Researcher: An aspartate on a loop, beside a stretch of helical surface, marks this site on an HTH cro/C1-type domain-containing protein from Bdellovibrionota. The binder is a nanobody, numbered sequentially rather than by an antibody scheme.

The target sequence is: MKQDAKYDKKLKEFGMRVRSIREAKGWTLEQTEDYGWSNWQHLQKIESGKNVTLATIFKICEVFKIDPQTLFKD

The starting nanobody is: QVQLQESGGGLVQAGGSLRLSCAASGSTSGIHGVDWDRQAPGKQRELVATIGSSGSTYYADSVKGRFTISRDNAKNTVYLQMNSLKPEDTAVYYCNALVRVGDRGFKIYWGQGTQVTVSS

Co-folded model of the target and the binder:
């Protein structure tokens, strides 16, 4: 779906933020499957700026054990 | 920088209670969440409980109903109330904080740990 072009910078910033949290926890992409993520290649795409559904945001929060606002608030 | 200091550990009989404290100092406005982890001898470190900046909580299945995580924002302190303690709760308990550092990054800062020993 190409609705994303208008928001590419914001999606990339979101992805970098997710990556930063994963790296702070010391997790490799592959290791995220040990914590409940179903497909590390999907997470890699998210970290690179792929758009996500709200359900995916909730899944990130469950796996990383963070509040949703941690993904957006400084 | 954020510094974390745990306290409240000790020796307690099975069925007893302890309250752990994690006092934060330094650049505390950037804290997004505080976890309690534990590590028993010969075992991997495991997440016990989490409290987010909005007050949301998570508990490992092994401690649900017995442990309660809470926060006093005025004191920059997070507590872990541990009730109905069992010998298998024996571990070093560590607090750690997920902290926003700059526009793009996060870091986790760790305390030095506090020993909890539950005798049968």
């Amino acid at each position: 779906m190409k609705q994303d072009a208008k928001y590419d910078k914001k999606l990339k910033e979101f992805g970098m933020r997710v990556r930063s949290i994963r790296e702070a926890k010391g997790w490799t992409l592959e290791q995220t499957e040990d914590y409940g993520w179903s497909n590390w290649q999907h997470l890699q795409k998210i970290e690179s700026g792929k758009n996500v559904t709200l359900a995916t945001i909730f899944k990130i929060c469950e796996v990383f054990k963070i509040d949703p606002q941690t993904l957006f608030k400084d | 920088q954020v510094q974390l200091q745990e306290s409240g550990g000790g020796l307690v009989q099975a069925g007893g209670s302890l309250r752990l404290s994690c006092a934060a100092s330094g650049s505390t406005s950037g804290i997004h969440g505080v976890d309690w982890d534990r590590q028993a001898p010969g075992k991997q470190r495991e997440l016990v409980a989490t409290i987010g900046s909005s007050g949301s909580t998570y508990y490992a299945d092994s401690v649900k109903g017995r442990f309660t995580i809470s926060r006093d924002n005025a004191k920059n302190t997070v507590y872990l109330q541990m009730n109905s303690l069992k010998p298998e709760d024996t571990a070093v308990y560590y607090c750690n904080a997920l902290v926003r550092v700059g526009d793009r990054g996060f870091k986790i800062y760790w305390g030095q740990g506090t020993q909890v020993t539950v005798s049968s």

How do they meet?

Modeller: All structures and outcomes here are computed predictions, and none comes from an experiment. That aspartate, target D67, hydrogen-bonds with the binder's CDR2 serines S53, S54 and S56. Binder L47 and Y58 lean on target K65, while H32 in CDR1 meets target T70 and K73. In CDR3, R100 forms a salt bridge with target D74, and R104, F106 and I108 lie along the target helix from M16 to K25.

Researcher: What does the first trial, L98V in CDR3, do?

Modeller: It scores far below the start. L98 only grazes target I21, A24, I66 and T70, and with valine the binder has no reliable placement. Leucine's extra reach toward this largely nonpolar patch may matter more than its light contacts suggest.

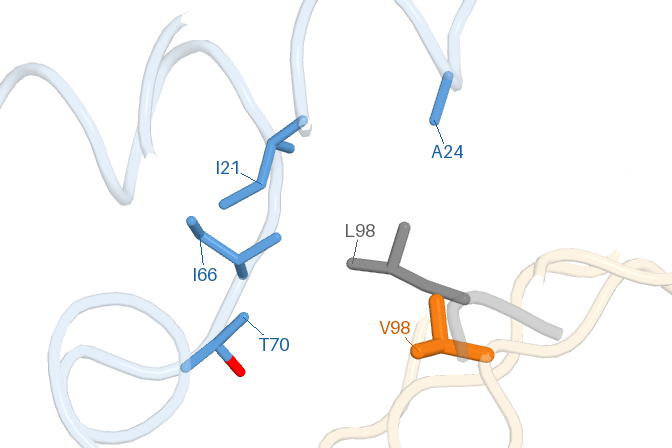
L98V is overlaid on the earlier pose, with the old side chain gray, the new one orange, and target I21, A24, I66 and T70 blue. These views use one predicted model apiece and draw its polar contacts as dashes; the text follows the consensus of the predictions, so the two can differ.

Researcher: How about S53K and S56K in CDR2, with R100T in CDR3?

Modeller: The modelled interface deteriorates. K53 keeps the backbone hydrogen bond to target D67 but drops the bond to Q69, and K56 loses serine's bond to D67. T100 gives up the D74 salt bridge, and binder R104 leaves target M16. This trial cannot apportion the blame.

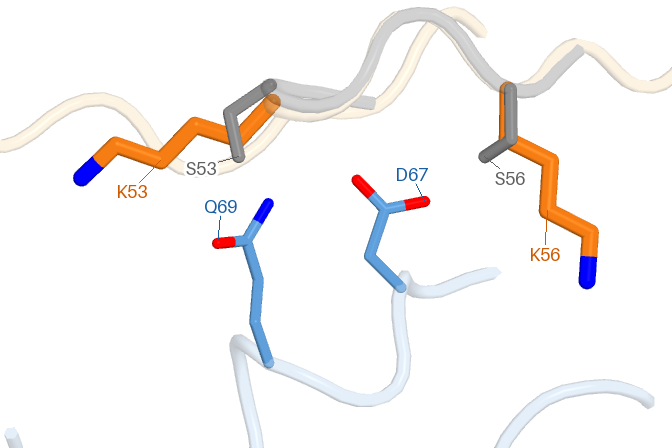
S53K and S56K appear with target D67 and Q69.

Researcher: And G52Y in CDR2?

Modeller: It scores about level with the start, which stays the current lead. Glycine hardly reaches target D67, whereas tyrosine covers K65, I66 and D67 and hydrogen-bonds to the K65 backbone. Losses may offset that: binder S53 and S56 give up bonds to D67, and R104 comes off target M16.

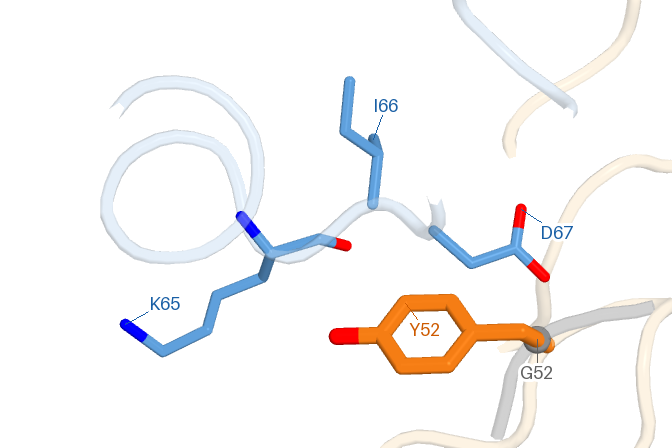
G52Y is shown beside target K65, I66 and D67.

Researcher: What if D35Q in CDR1, T50E in CDR2 and G105W in CDR3 come together?

Modeller: The combination is computed to be unfavorable. Originally D35 has no consistent target partner, T50 brushes target K65 and G105 brushes target S20. The variant's pose is uncertain, so contacts cannot identify the responsible mutation.

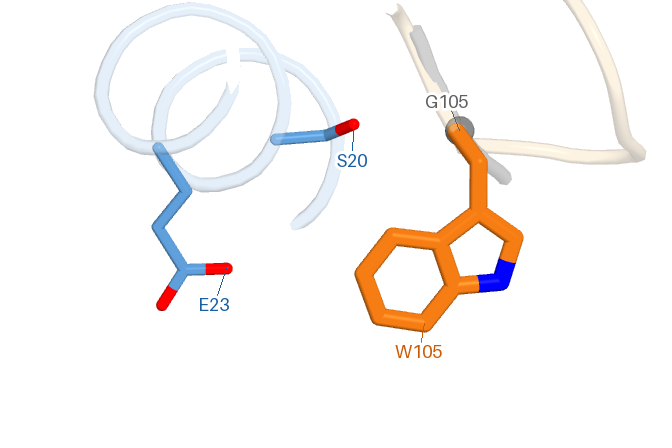
G105W is drawn with target S20 and E23.

Researcher: What does S56K do alone?

Modeller: The outcome is essentially unchanged, and serine stays. Its hydrogen bond to target D67 gives way to glancing contact with D67 and P68. That bond seems dispensable, and lysine forms no salt bridge despite the nearby acid.

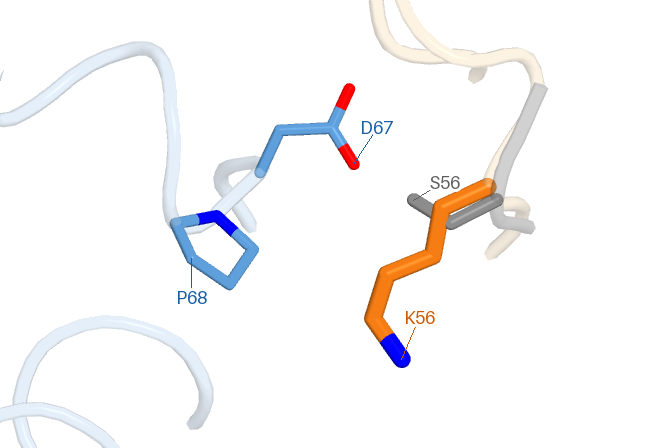
S56K appears near target D67 and P68.

Researcher: And T50N and G55Y in CDR2, plus L98Y in CDR3?

Modeller: The modelled interface deteriorates sharply. T50 and G55 merely skim target K65 and D67, respectively, and L98 skims the patch around target I21. The variant cannot be placed with confidence. The tyrosines might crowd the interface, but no mutation is isolated here.

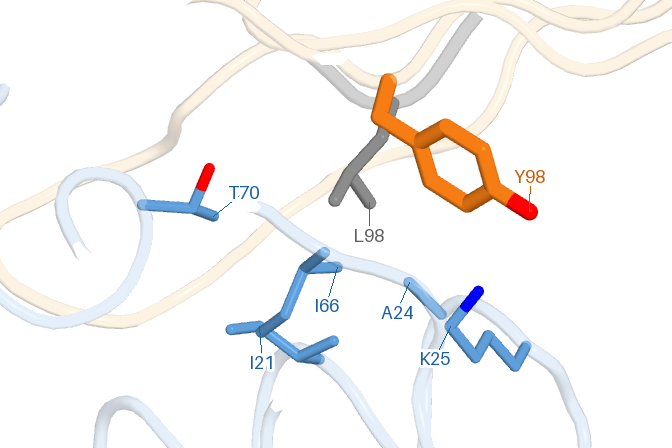
L98Y is overlaid on the earlier pose with target I21, A24, K25, I66 and T70.

Researcher: How does S54K in CDR2 fare?

Modeller: It scores far below the current lead. S54 hydrogen-bonds to target D67 through both backbone and side chain, and the lysine variant has no dependable pose. A small hydroxyl probably fits against the carboxylate in a way that a long, charged chain cannot.

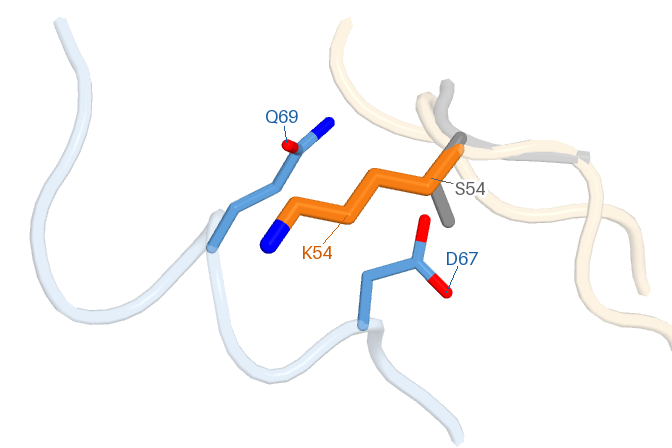
S54K is overlaid on the earlier pose beside target D67 and Q69.

Researcher: What about H32Q in CDR1?

Modeller: This mutation is computed to be favorable and enters the current lead. Glutamine keeps histidine's hydrogen bond and packing with target T70 but releases K73. Meanwhile, binder R100 gains a bond to the T70 backbone, the backbone of binder D103 bonds to target R17, and R104 reaches target E13. The benefit may come from CDR3 settling differently.

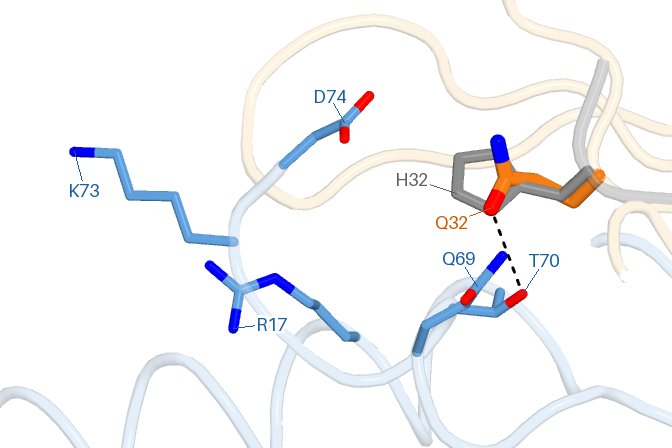
H32Q is shown with target R17, Q69, T70, K73 and D74.

Researcher: And L98G in CDR3 on that background?

Modeller: It is computed to be strongly unfavorable. Glycine removes the side chain that grazes target I21, A24, I66 and T70, leaving no trustworthy pose. As with valine, shrinking this residue may leave a gap or weaken support for CDR3.

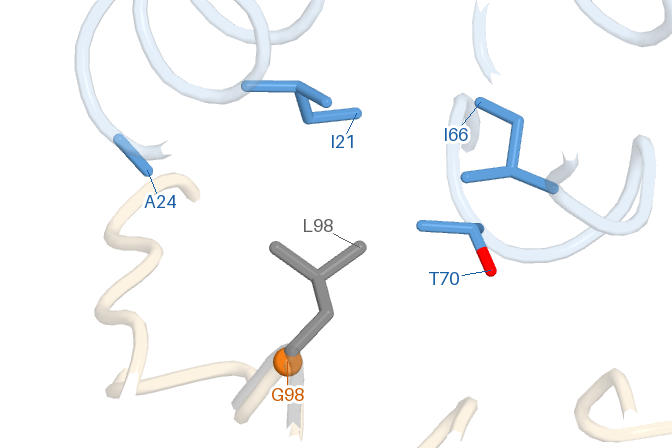
L98G is overlaid on the earlier pose with target I21, A24, I66 and T70.

Researcher: What happens with R104T in CDR3?

Modeller: The modelled interface improves greatly, making this the current lead. Arginine rests against target E13 and M16, and threonine keeps both while adding R17. A compact, neutral residue plausibly fits this helix better and avoids extra positive charge near R17.

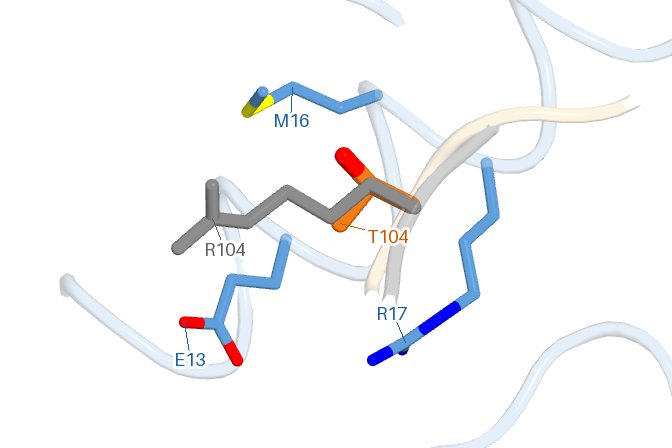
R104T appears against target E13, M16 and R17.

Researcher: And D103Y next door?

Modeller: It scores about the same and is not kept. The backbone bond to target R17 persists, tyrosine adds packing against E13 and K73, and binder L98 settles onto target I21. The contacts do not explain why these additions bring no gain.

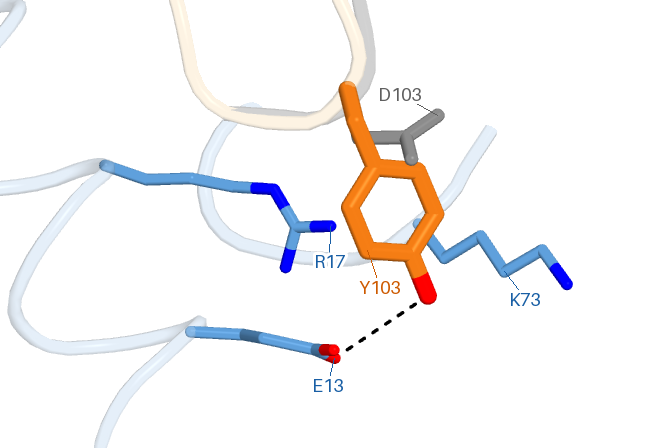
D103Y is drawn with target E13, R17 and K73.

Researcher: What does S56T do in CDR2?

Modeller: It is computed to be neutral, so S56 remains. Both residues offer a hydroxyl and hydrogen-bond to target D67, and the added methyl group seems to matter little.

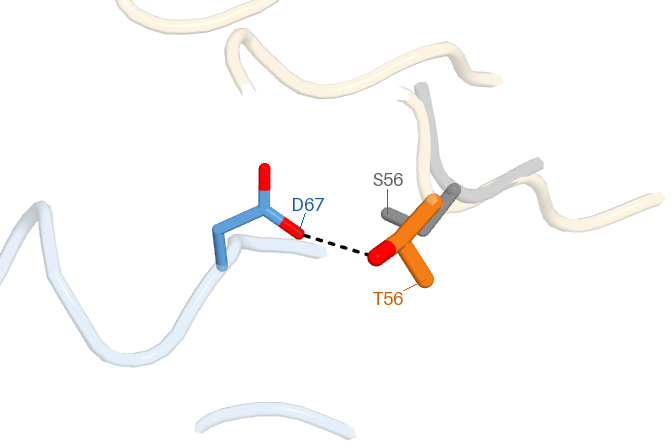
S56T is shown beside target D67.

Researcher: How about R100E in CDR3?

Modeller: That scores far below the current lead. Arginine, although close to the positive target R17, pairs with D74 and hydrogen-bonds to the backbones of Q69, T70 and F72. Glutamate instead forms salt bridges with R17 and K73, while binder T104 loses its packing against target E13 and R17. The new charge pairs apparently cannot replace arginine's network, and glutamate cannot donate bonds to backbone carbonyls.

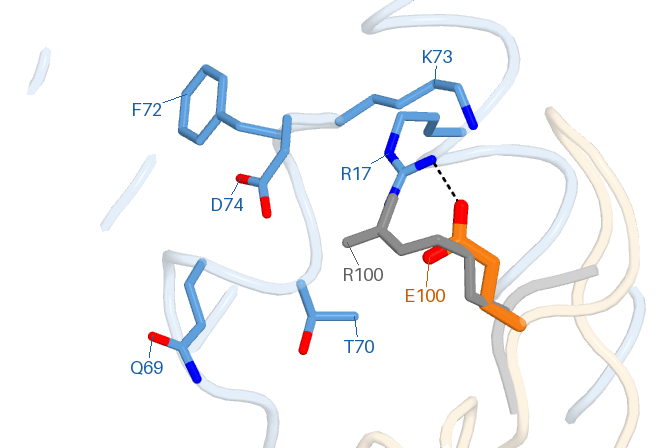
R100E appears among target R17, Q69, T70, F72, K73 and D74.

Researcher: And Q32T in CDR1?

Modeller: The modelled interface holds about steady, and Q32 stays. Threonine still rests on target T70 but lacks the hydrogen bond, while binder L98 gains packing with target I21. The bond therefore looks replaceable.

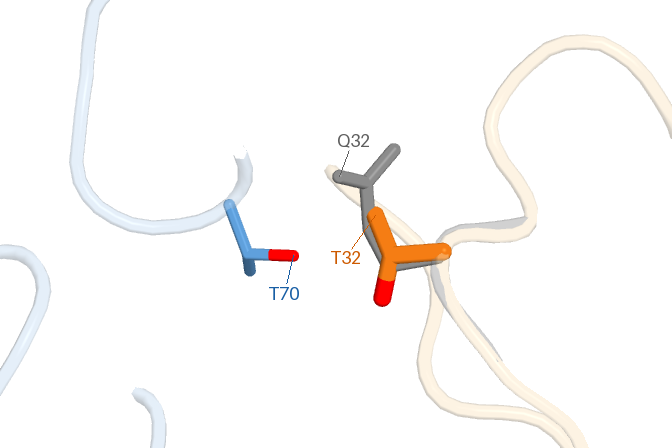
Q32T is drawn with target T70.

Researcher: What does F106L in CDR3 do?

Modeller: It is computed to be highly unfavorable. Leucine retains the packing against target R17, I21 and T70 and the backbone bond to S20, and even adds packing with S20. Binder R100 does lose its bond to the T70 backbone. These contacts hardly explain so large a drop, though the broad, flat ring may fill the space better.

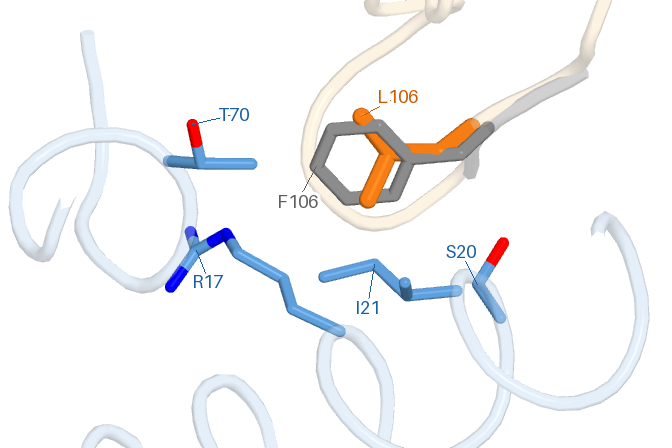
F106L is shown with target R17, S20, I21 and T70.

Researcher: What about G52L and S53K in CDR2, with I108V in CDR3?

Modeller: Together they score above the current lead, and all are carried forward. L52 lies against target K65, I66 and D67, where glycine offers almost nothing. K53 keeps the backbone bond to D67 but loses Q69, and V108 preserves isoleucine's packing with target A24 and K25. Binder L47 and L98 gain packing with target K65 and I21, respectively, while S56 loses its D67 bond and binder D103 nears the similarly charged target E13. Added nonpolar contact may explain the gain, but no single mutation can be credited.

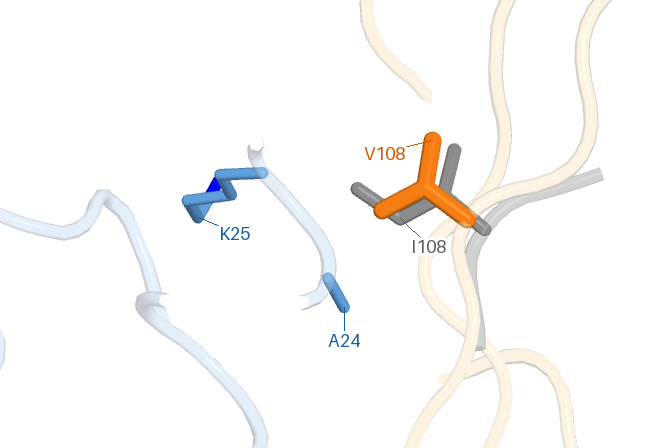
I108V appears beside target A24 and K25.

Researcher: And Q32R in CDR1?

Modeller: It scores roughly even and is not adopted. Arginine stays against target T70, trading the hydrogen bond there for a salt bridge with D74, while binder R100 loses its bond to the target Q69 backbone. These changes may cancel.

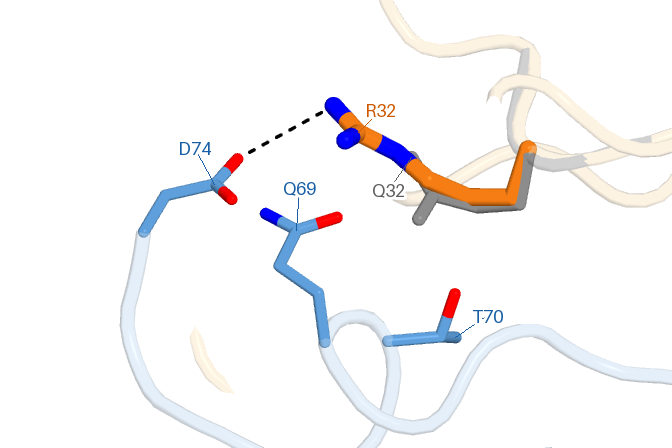
Q32R is drawn with target Q69, T70 and D74.

Researcher: Which design is best overall?

Modeller: The one carrying H32Q, G52L, S53K, R104T and I108V. It scores far above the start, with a confidently predicted interface.

Its sequence is: QVQLQESGGGLVQAGGSLRLSCAASGSTSGIQGVDWDRQAPGKQRELVATILKSGSTYYADSVKGRFTISRDNAKNTVYLQMNSLKPEDTAVYYCNALVRVGDTGFKVYWGQGTQVTVSS

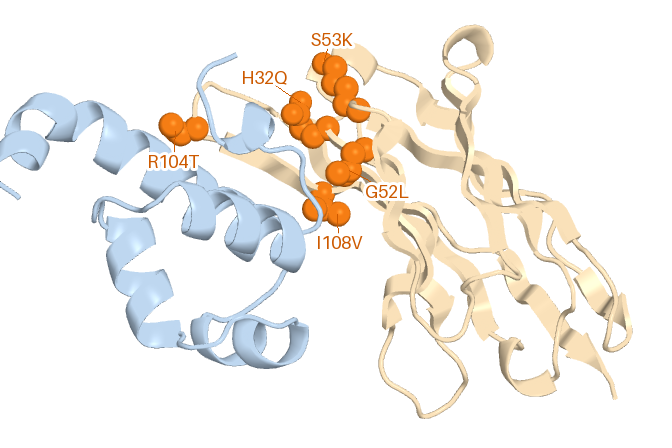
The whole final complex shows the target in pale blue, the binder in pale orange, and side chains that differ from the start as orange spheres.

Researcher: So what does this target want from a binder?

Modeller: The predictions favor a small hydroxyl at binder position 54 for target D67, and arginine at 100 for target D74 and the nearby backbone. Along the target helix, they favor an aromatic F106 and a full-length L98 near I21, with a compact, neutral T104 against E13, M16 and R17. At binder position 32, facing target T70, glutamine scores above histidine, and threonine or arginine does about as well as glutamine. Binder L52, K53 and V108 are supported only as a group, while position 56 tolerates lysine or threonine.

They argue against shrinking L98, swapping the F106 ring for leucine, reversing the charge of R100 or putting lysine at 54. On this surface, an opposite charge or extra contact does not by itself improve predicted binding.